Target, MLP-like protein 328 (MLP328) from Arabidopsis thaliana: MATSGTYVTEVPLKGSAEKHYKRWRSENHLFPDAIGHHIQGVTIHDGEWDSHGAIKIWNYTCDGKPEVFKERREIDDENMAVTFRGLEGHVMEQLKVYDVIFQFIQKSPDDIICKITMIWEKQNDDMPEPSNYMKFVKSLAADMDDHVLKA

Starting binder, a nanobody (VHH) numbered sequentially along its chain: AVQLQASGGGFVQPGGSLRLSCAASGFTFSDYAMGWFRQAPGKEREFVSAISWSGDSTYYADSVKGRFTISRDNSKNTVYLQMNSLRAEDTATYYCAADEWIRYSTPKEYDYWGQGTQVTVSS

Structure prediction before any mutation:
């Protein structure tokens, strides 16, 4: 019985893939100011803002509910991709595996795709699939778009 | 009403090729990811291939990688599966499906399903 899976989608964005990647890779401290209705805080638990292997804690609101999430990130500069590996938090009560990959791909001088891959495994068969978290991360990428162009 | 009409199946010898088509109506095709799945008699439906709404991301089961190619034409509301180097184990009913995003291991969770088209690979 499959209790795990992978979701993949794409979010169209504008501007520079490198600038969008930098925001997600290195500038998470700017998220509360830019998209504060989604993200109320991001703090460093270990490492630096721009470090491969850094551990960060996110305070966010998903489906109207405040939650906390602790992740270790992996940085892949060659592919402009950052992976957030779930360590602790509300989502980890539902899932024992929750890894989210954001990859930024330049399609033309002003058009970008953010490819979002979510790799997950339920804590048990009674837990729902994480469709709500996939909708949430899609909206983060879409709503950050205007704030990267201004930066 | 939503319809996904798969076609292009048939009888083919091992090593041969077929091209499946799935024509879609009743929803905004360009907003949806599309997938191909297959089911042999007495077996569970399994993932074959998927393509994102933009067509930029494609995925394949290991068993078909390098032999099958998924593509889409949003102007014709159609997704295709080019099947080359066919083998007897590719014999199955092939189904197309549509969803908001690609889902690998949970075929029951796709929003819409077609009726399927039979592919038979035999000498």
């Amino acid at each position: 019985m499959a209790t795990s899976g992978t979701y993949v989608t794409e979010v169209p964005l504008k501007g520079s893939a490198e600038k969008h990647y930098k925001r997600w890779r290195s500038e998470n401290h700017l998220f509360p100011d830019a998209i504060g209705h989604h993200i109320q805080g991001v703090t460093i638990h270990d490492g630096e803002w721009d470090s491969h292997g850094a551990i960060k804690i996110w305070n966010y609101t998903c489906d109207g509910k405040p939650e906390v999430f602790k992740e270790r990130r992996e940085i892949d500069d060659e592919n402009m991709a950052v992976t957030f590996r779930g360590l602790e938090g509300h989502v980890m009560e539902q899932l024992k595996v929750y890894d989210v990959i954001f990859q930024f791909i330049q399609k033309s001088p002003d058009d970008i795709i953010c490819k979002i891959t979510m790799i997950w495994e339920k804590q048990n068969d009674d837990m729902p699939e994480p469709s709500n978290y996939m909708k949430f991360v899609k909206s983060l990428a879409a709503d950050m778009d205007d704030h990267v162009l201004k930066a | 009403a939503v319809q996904l009409q798969a076609s292009g199946g048939g009888f083919v010898q091992p090593g041969g090729s077929l091209r499946l088509s799935c024509a879609a109506s009743g929803f905004t095709f360009s907003d949806y990811a599309m997938g191909w799945f297959r089911q042999a008699p007495g077996k569970e439906r399994e993932f074959v291939s998927a393509i994102s709404w933009s067509g930029d991301s494609t995925y394949y089961a290991d068993s078909v990688k390098g032999r099958f190619t998924i593509s889409r034409d949003n102007s014709k509301n159609t997704v295709y599966l080019q099947m080359n180097s066919l083998r007897a184990e590719d014999t199955a009913t092939y189904y197309c499906a549509a969803d908001e995003w690609i889902r690998y291991s949970t075929p029951k969770e796709y929003d819409y399903w077609g009726q399927g088209t039979q592919v038979t690979v035999s000498s």

The site comprised the target strand from S4 to P12, neighboring strands, the loop residue E129 and a helix spanning S131 to K138. The binder's CDR2 surrounded target E10 with hydrogen bonds. Its CDR3 paired backbone to backbone with target T6 and V8, and placed binder W101 between strand and helix. All structures and outcomes were computed predictions, and none was measured in a laboratory.

In step 1, the CDR3 mutation R103S ranked better than the starting design and became the baseline. Arginine had rested against target Y7 and formed a salt bridge with target E129, whereas serine kept only the Y7 contact. Binder T106 also lost touch with E129. These losses did not explain the improvement.

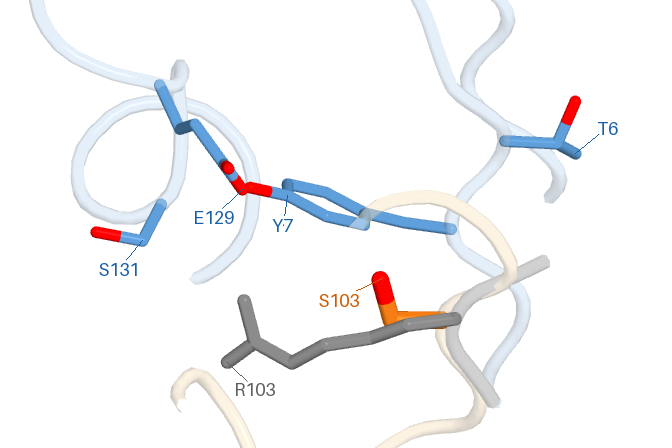
R103S is shown with target T6, Y7, E129 and S131, the old side chain in gray, the new one in orange and the target residues in blue. Here and below, any dashes link polar atoms that lie close in one sampled model; the description keeps to bonds found in a majority of the models.

Step 2 combined E100D and S103T in CDR3, and the pair was predicted to destabilize the complex. The shorter acid at 100 still only grazed target T9 and K138, and threonine lay against target Y7 as serine had. The contacts offered no cause, and both mutations were dropped.

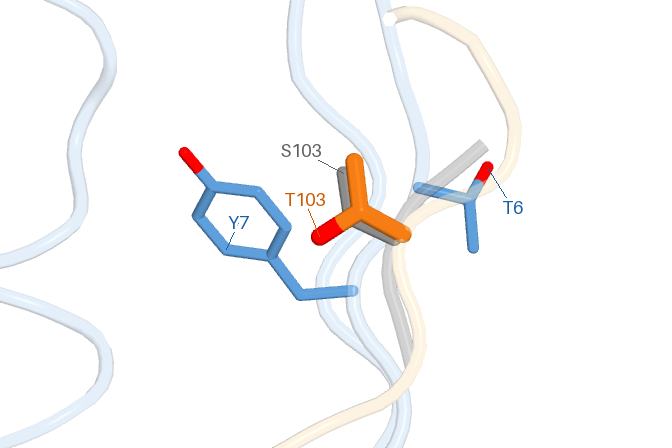
S103T is shown with target T6 and Y7.

Step 3 paired D31Y in CDR1 with S103T and came out behind in the prediction, leaving the baseline unchanged. Neither residue at 31 touched the target consistently, and position 103 again kept target Y7. The setback could not be assigned to either mutation.

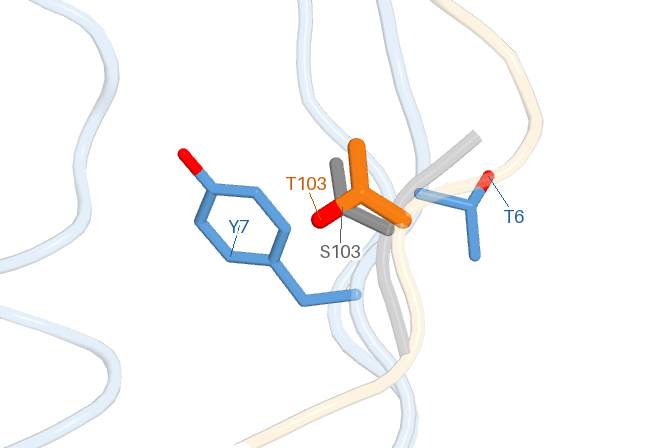
S103T appears beside target T6 and Y7.

In step 4, S103T with S105G in CDR3 was computed to be favorable, and both were kept. T103 stayed against target Y7. Serine 105 had leaned on target G5, while glycine only brushed S4 and G5. Binder T106 gained hydrogen bonding to the target S4 backbone, binder Y104 reached target V8, and binder E109 no longer sat near the like charge of target E129. Glycine's flexibility may have let the loop pair further along the strand, although S105G was not tested alone.

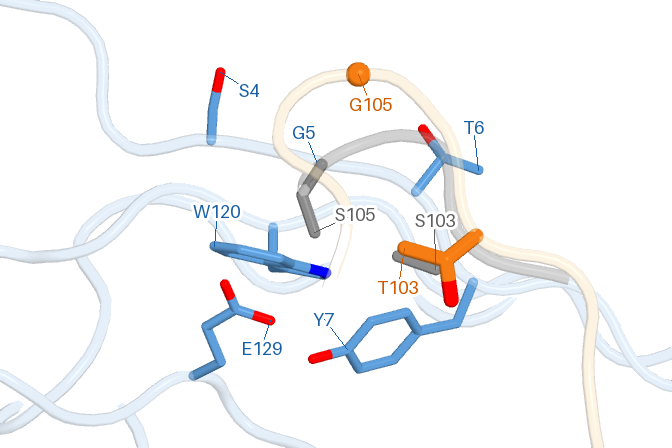
S105G and S103T are shown with target S4, G5, T6, Y7, W120 and E129.

Step 5, W101L with the reversion G105S, ranked far worse and was discarded. Tryptophan had spanned target Y7, T9, S131 and M134, and glycine had skimmed target S4 and G5. The variant could not be placed reliably, so its contacts were unknown. Since earlier designs had accommodated S105, the likelier cause was that leucine was too small to bridge strand and helix.

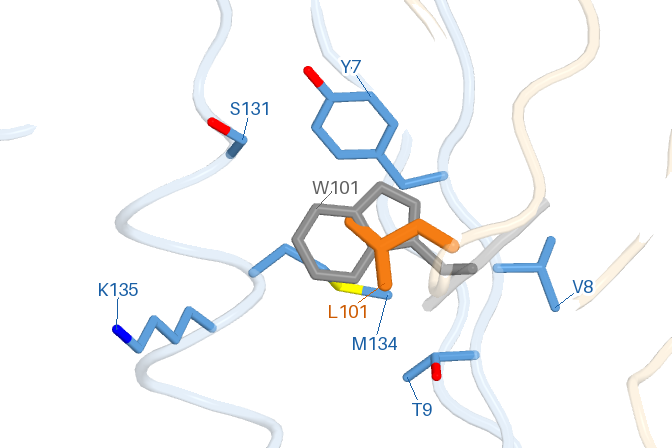
W101L is shown with target Y7, V8, T9, S131, M134 and K135.

Step 6 introduced Y104L and E109Q in CDR3 and was predicted to be neutral, so the baseline stood. Leucine kept the backbone hydrogen bond and packing at target T6 but lost V8. Glutamine met target E129, which glutamate had not steadily touched. Binder W101 and I102 gained packing on target K138 and V8, respectively, while binder T106 lost target S4 and binder K108 lost target Y7. The gains and losses may have cancelled.

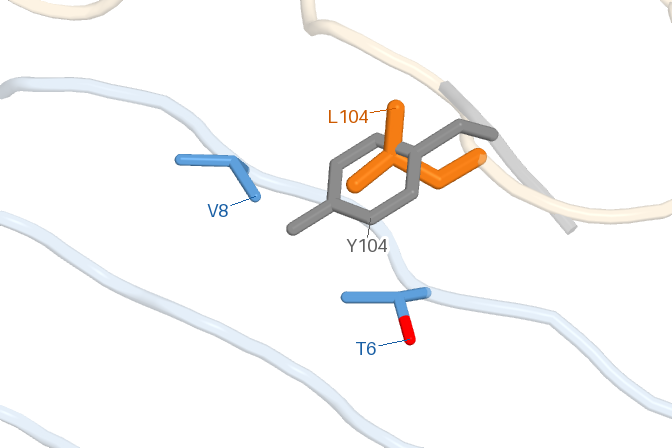
Y104L is shown with target T6 and V8.

In step 7, W101Y, I102F and G105S were together expected to hurt severely, and none was kept. No dependable binding geometry emerged to compare with W101's broad contacts, the backbone hydrogen bond from I102 to target V8, or the light touch of G105. A smaller ring at 101 or a bulkier one at 102 could have disturbed the fit, but the effects were not separable.

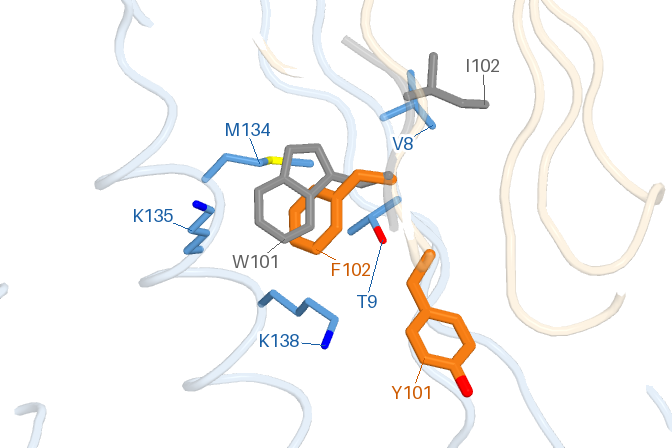
W101Y and I102F are shown with target V8, T9, M134, K135 and K138, the old binder laid onto the new pose.

Step 8 combined S57T in CDR2 with T103R and K108D in CDR3; it probably ranked worse and was not adopted. Threonine preserved the hydrogen bond to target E10. Arginine added hydrogen bonds to target Y7 and S131 and a salt bridge to E129, while aspartate gave up lysine's contact with Y7. Binder W101, I102 and T106 gained packing, but binder Y59 lost its hydrogen bond to target K115, and binder S52 and Y104 packed less. Added polar contacts thus did not ensure a better prediction.

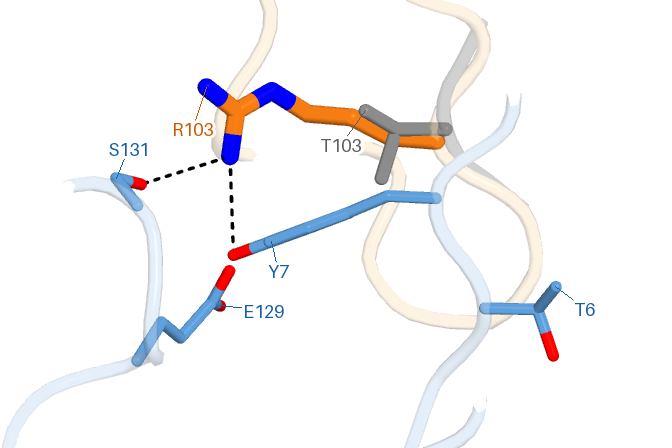
T103R is shown with target T6, Y7, E129 and S131.

Step 9 made the CDR3 mutations T103R, Y104L, T106S and P107F, which were predicted to stabilize the complex and formed the next baseline. Arginine kept the packing on target Y7, hydrogen-bonded to it and formed a salt bridge with E129. Leucine held target T6 but released V8, against which binder I102 now packed. Position 106 exchanged target S4 for packing on W120 and a hydrogen bond to E129. Proline 107 had grazed E129, whereas phenylalanine made no lasting contact. A positive charge and a hydroxyl together may have suited the E129 carboxylate, even with binder E109 nearby again, but no single mutation could be credited.

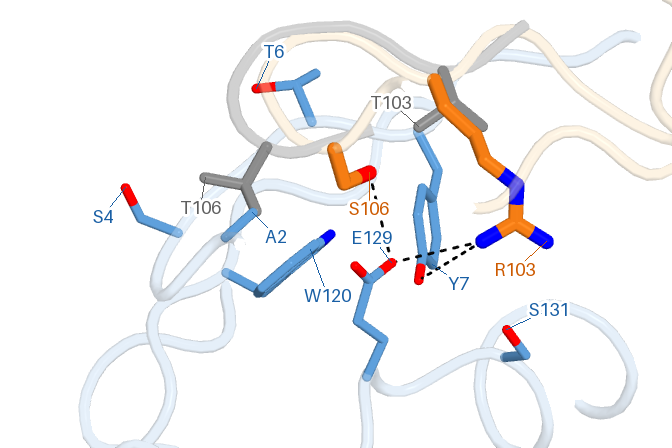
T106S and T103R are shown with target A2, S4, T6, Y7, W120, E129 and S131.

In step 10, D56Y in CDR2 with E100Q, I102F and L104S in CDR3 came out far behind in the prediction and was rejected. D56 had formed a salt bridge with target K107, despite lying near the acidic E10, and E100 had only brushed target T9 and K138. I102 and L104 had lain against target V8 and T6. With no reliable model of the variant, a lost salt bridge and disrupted strand packing both remained plausible causes.

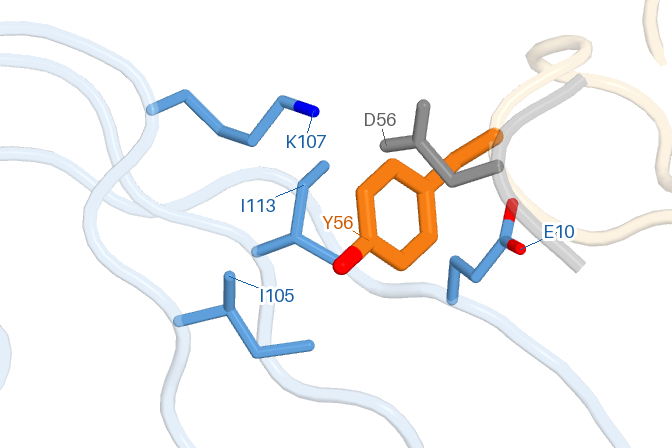
D56Y is shown with target E10, I105, K107 and I113.

Step 11, I102N with E109N, was computed to be strongly unfavorable, and the baseline was retained. Isoleucine had both packed and backbone-paired with target V8, while glutamate had sat near target E129. The new arrangement was too uncertain to interpret. Because removing the charge at 109 had been tolerated in step 6, suspicion fell on placing polar asparagine against hydrophobic V8.

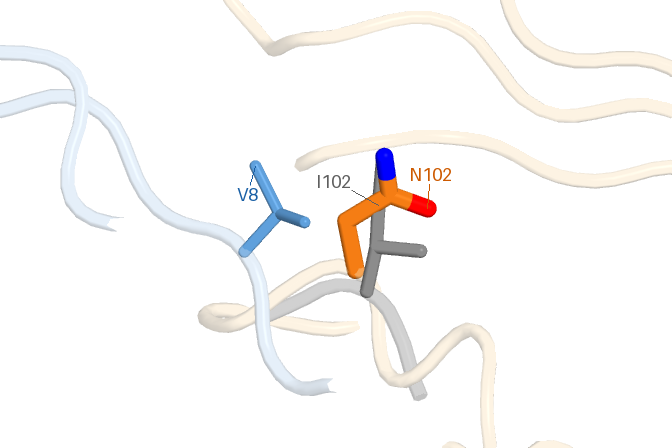
I102N is shown with target V8.

Step 12 combined S30D and D31E in CDR1 with S57T, K108D and E109Q; it ranked slightly better and became the baseline. Positions 30 and 31 had no consistent target contact before or after, and T57 kept the hydrogen bond to target E10. Glutamine removed a negative charge near target E129, but D108 introduced one where lysine had made no steady contact. Binder R103 lost its hydrogen bond to target Y7. The small gain had no clear structural source.

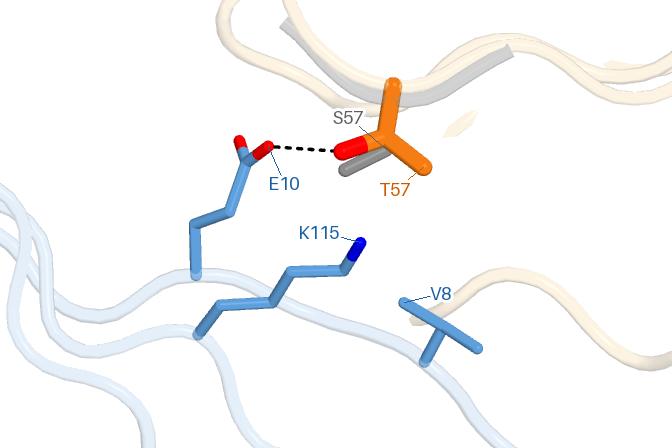
S57T is shown with target V8, E10 and K115.

In step 13, L104R alone was predicted to destabilize the complex and was dropped. The backbone hydrogen bond to target T6 survived, but the packing on T6 did not. Binder W101 also lost target K135, although binder R103 gained a hydrogen bond to target S131. Tyrosine and leucine had both been able to rest on T6, suggesting that a largely nonpolar side chain suited this position better than a flexible, charged one.

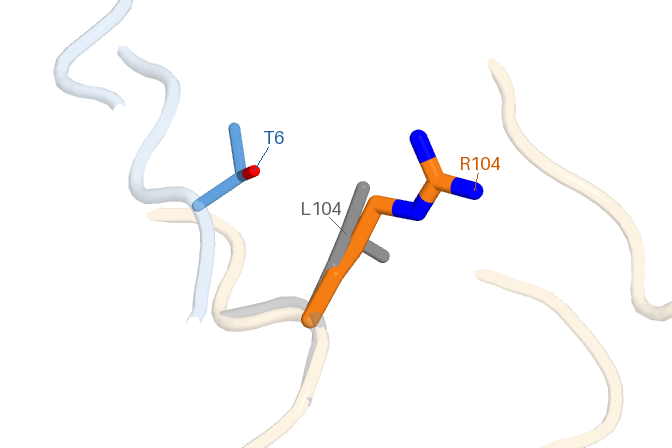
L104R is shown with target T6.

Step 14, F107Y with Q109E, came out level in the prediction and was not carried forward. Neither ring at 107 engaged the target. Glutamate restored a like charge near target E129, which glutamine had only grazed, while binder D108 no longer lay close to it and binder R103 regained its hydrogen bond to target Y7. One repulsion may simply have replaced another.

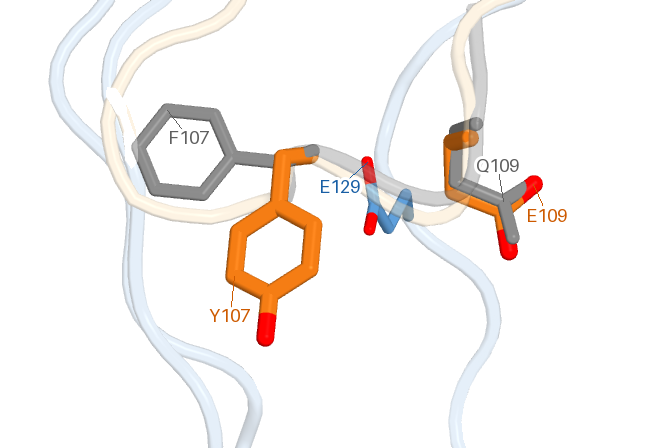
Q109E and F107Y are shown with target E129.

In step 15, F107Y alone ranked about the same, and phenylalanine stayed. Binder D56 gained packing on target K107 and binder W101 lost target T9. Position 107 remained off the interface, which probably explained why the added hydroxyl mattered little.

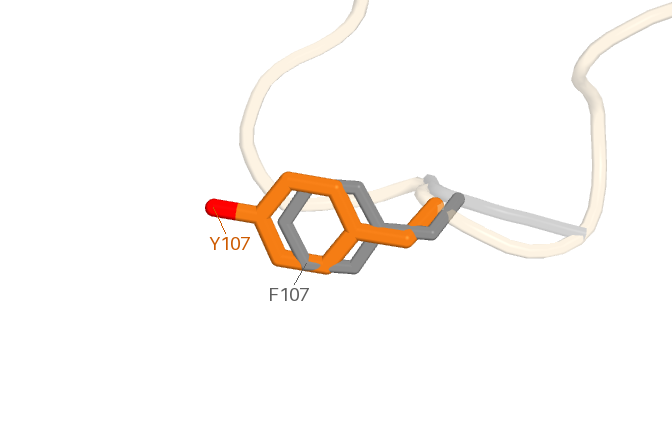
F107Y is shown with no target residue close enough to be drawn.

The best design came from step 12 and ranked far better than the start, with a confidently predicted interface. It carried S30D, D31E, S57T, Y104L, S105G, T106S, P107F, K108D and E109Q, with position 103 back at arginine.

Best design: AVQLQASGGGFVQPGGSLRLSCAASGFTFDEYAMGWFRQAPGKEREFVSAISWSGDTTYYADSVKGRFTISRDNSKNTVYLQMNSLRAEDTATYYCAADEWIRLGSFDQYDYWGQGTQVTVSS

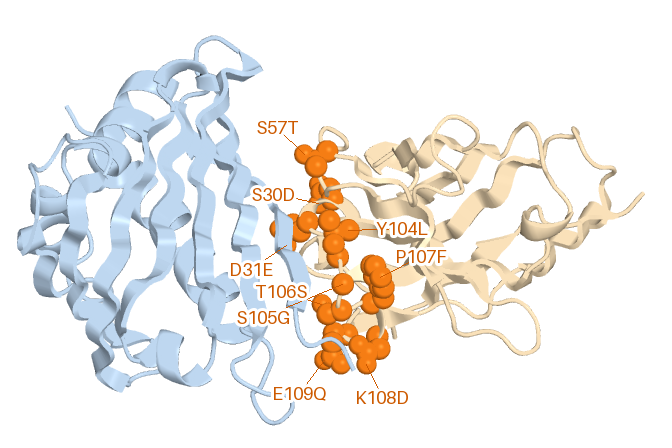
The whole final complex is shown with the target in pale blue, the binder in pale orange and side chains that differ from the start as orange spheres.

Overall, the predictions favored a CDR3 paired along the target strand, with tryptophan at 101 bridging to the helix, isoleucine at 102 against target V8, and leucine or tyrosine at 104 against target T6. Glycine at 105 belonged to a favorable combination, as did R103 and S106 facing target E129, although arginine's value depended on its neighbors and serine had initially ranked above it. In CDR2, the best design kept small hydroxyl side chains at 52, 54 and 57 around target E10, with W53 against target E10 and P12, D56 paired with target K107, and Y59 on target V8; none was tested in isolation. Position 107 accepted phenylalanine or tyrosine. The predictions disfavored arginine at 104 and, most strongly, every combination that replaced W101 or I102.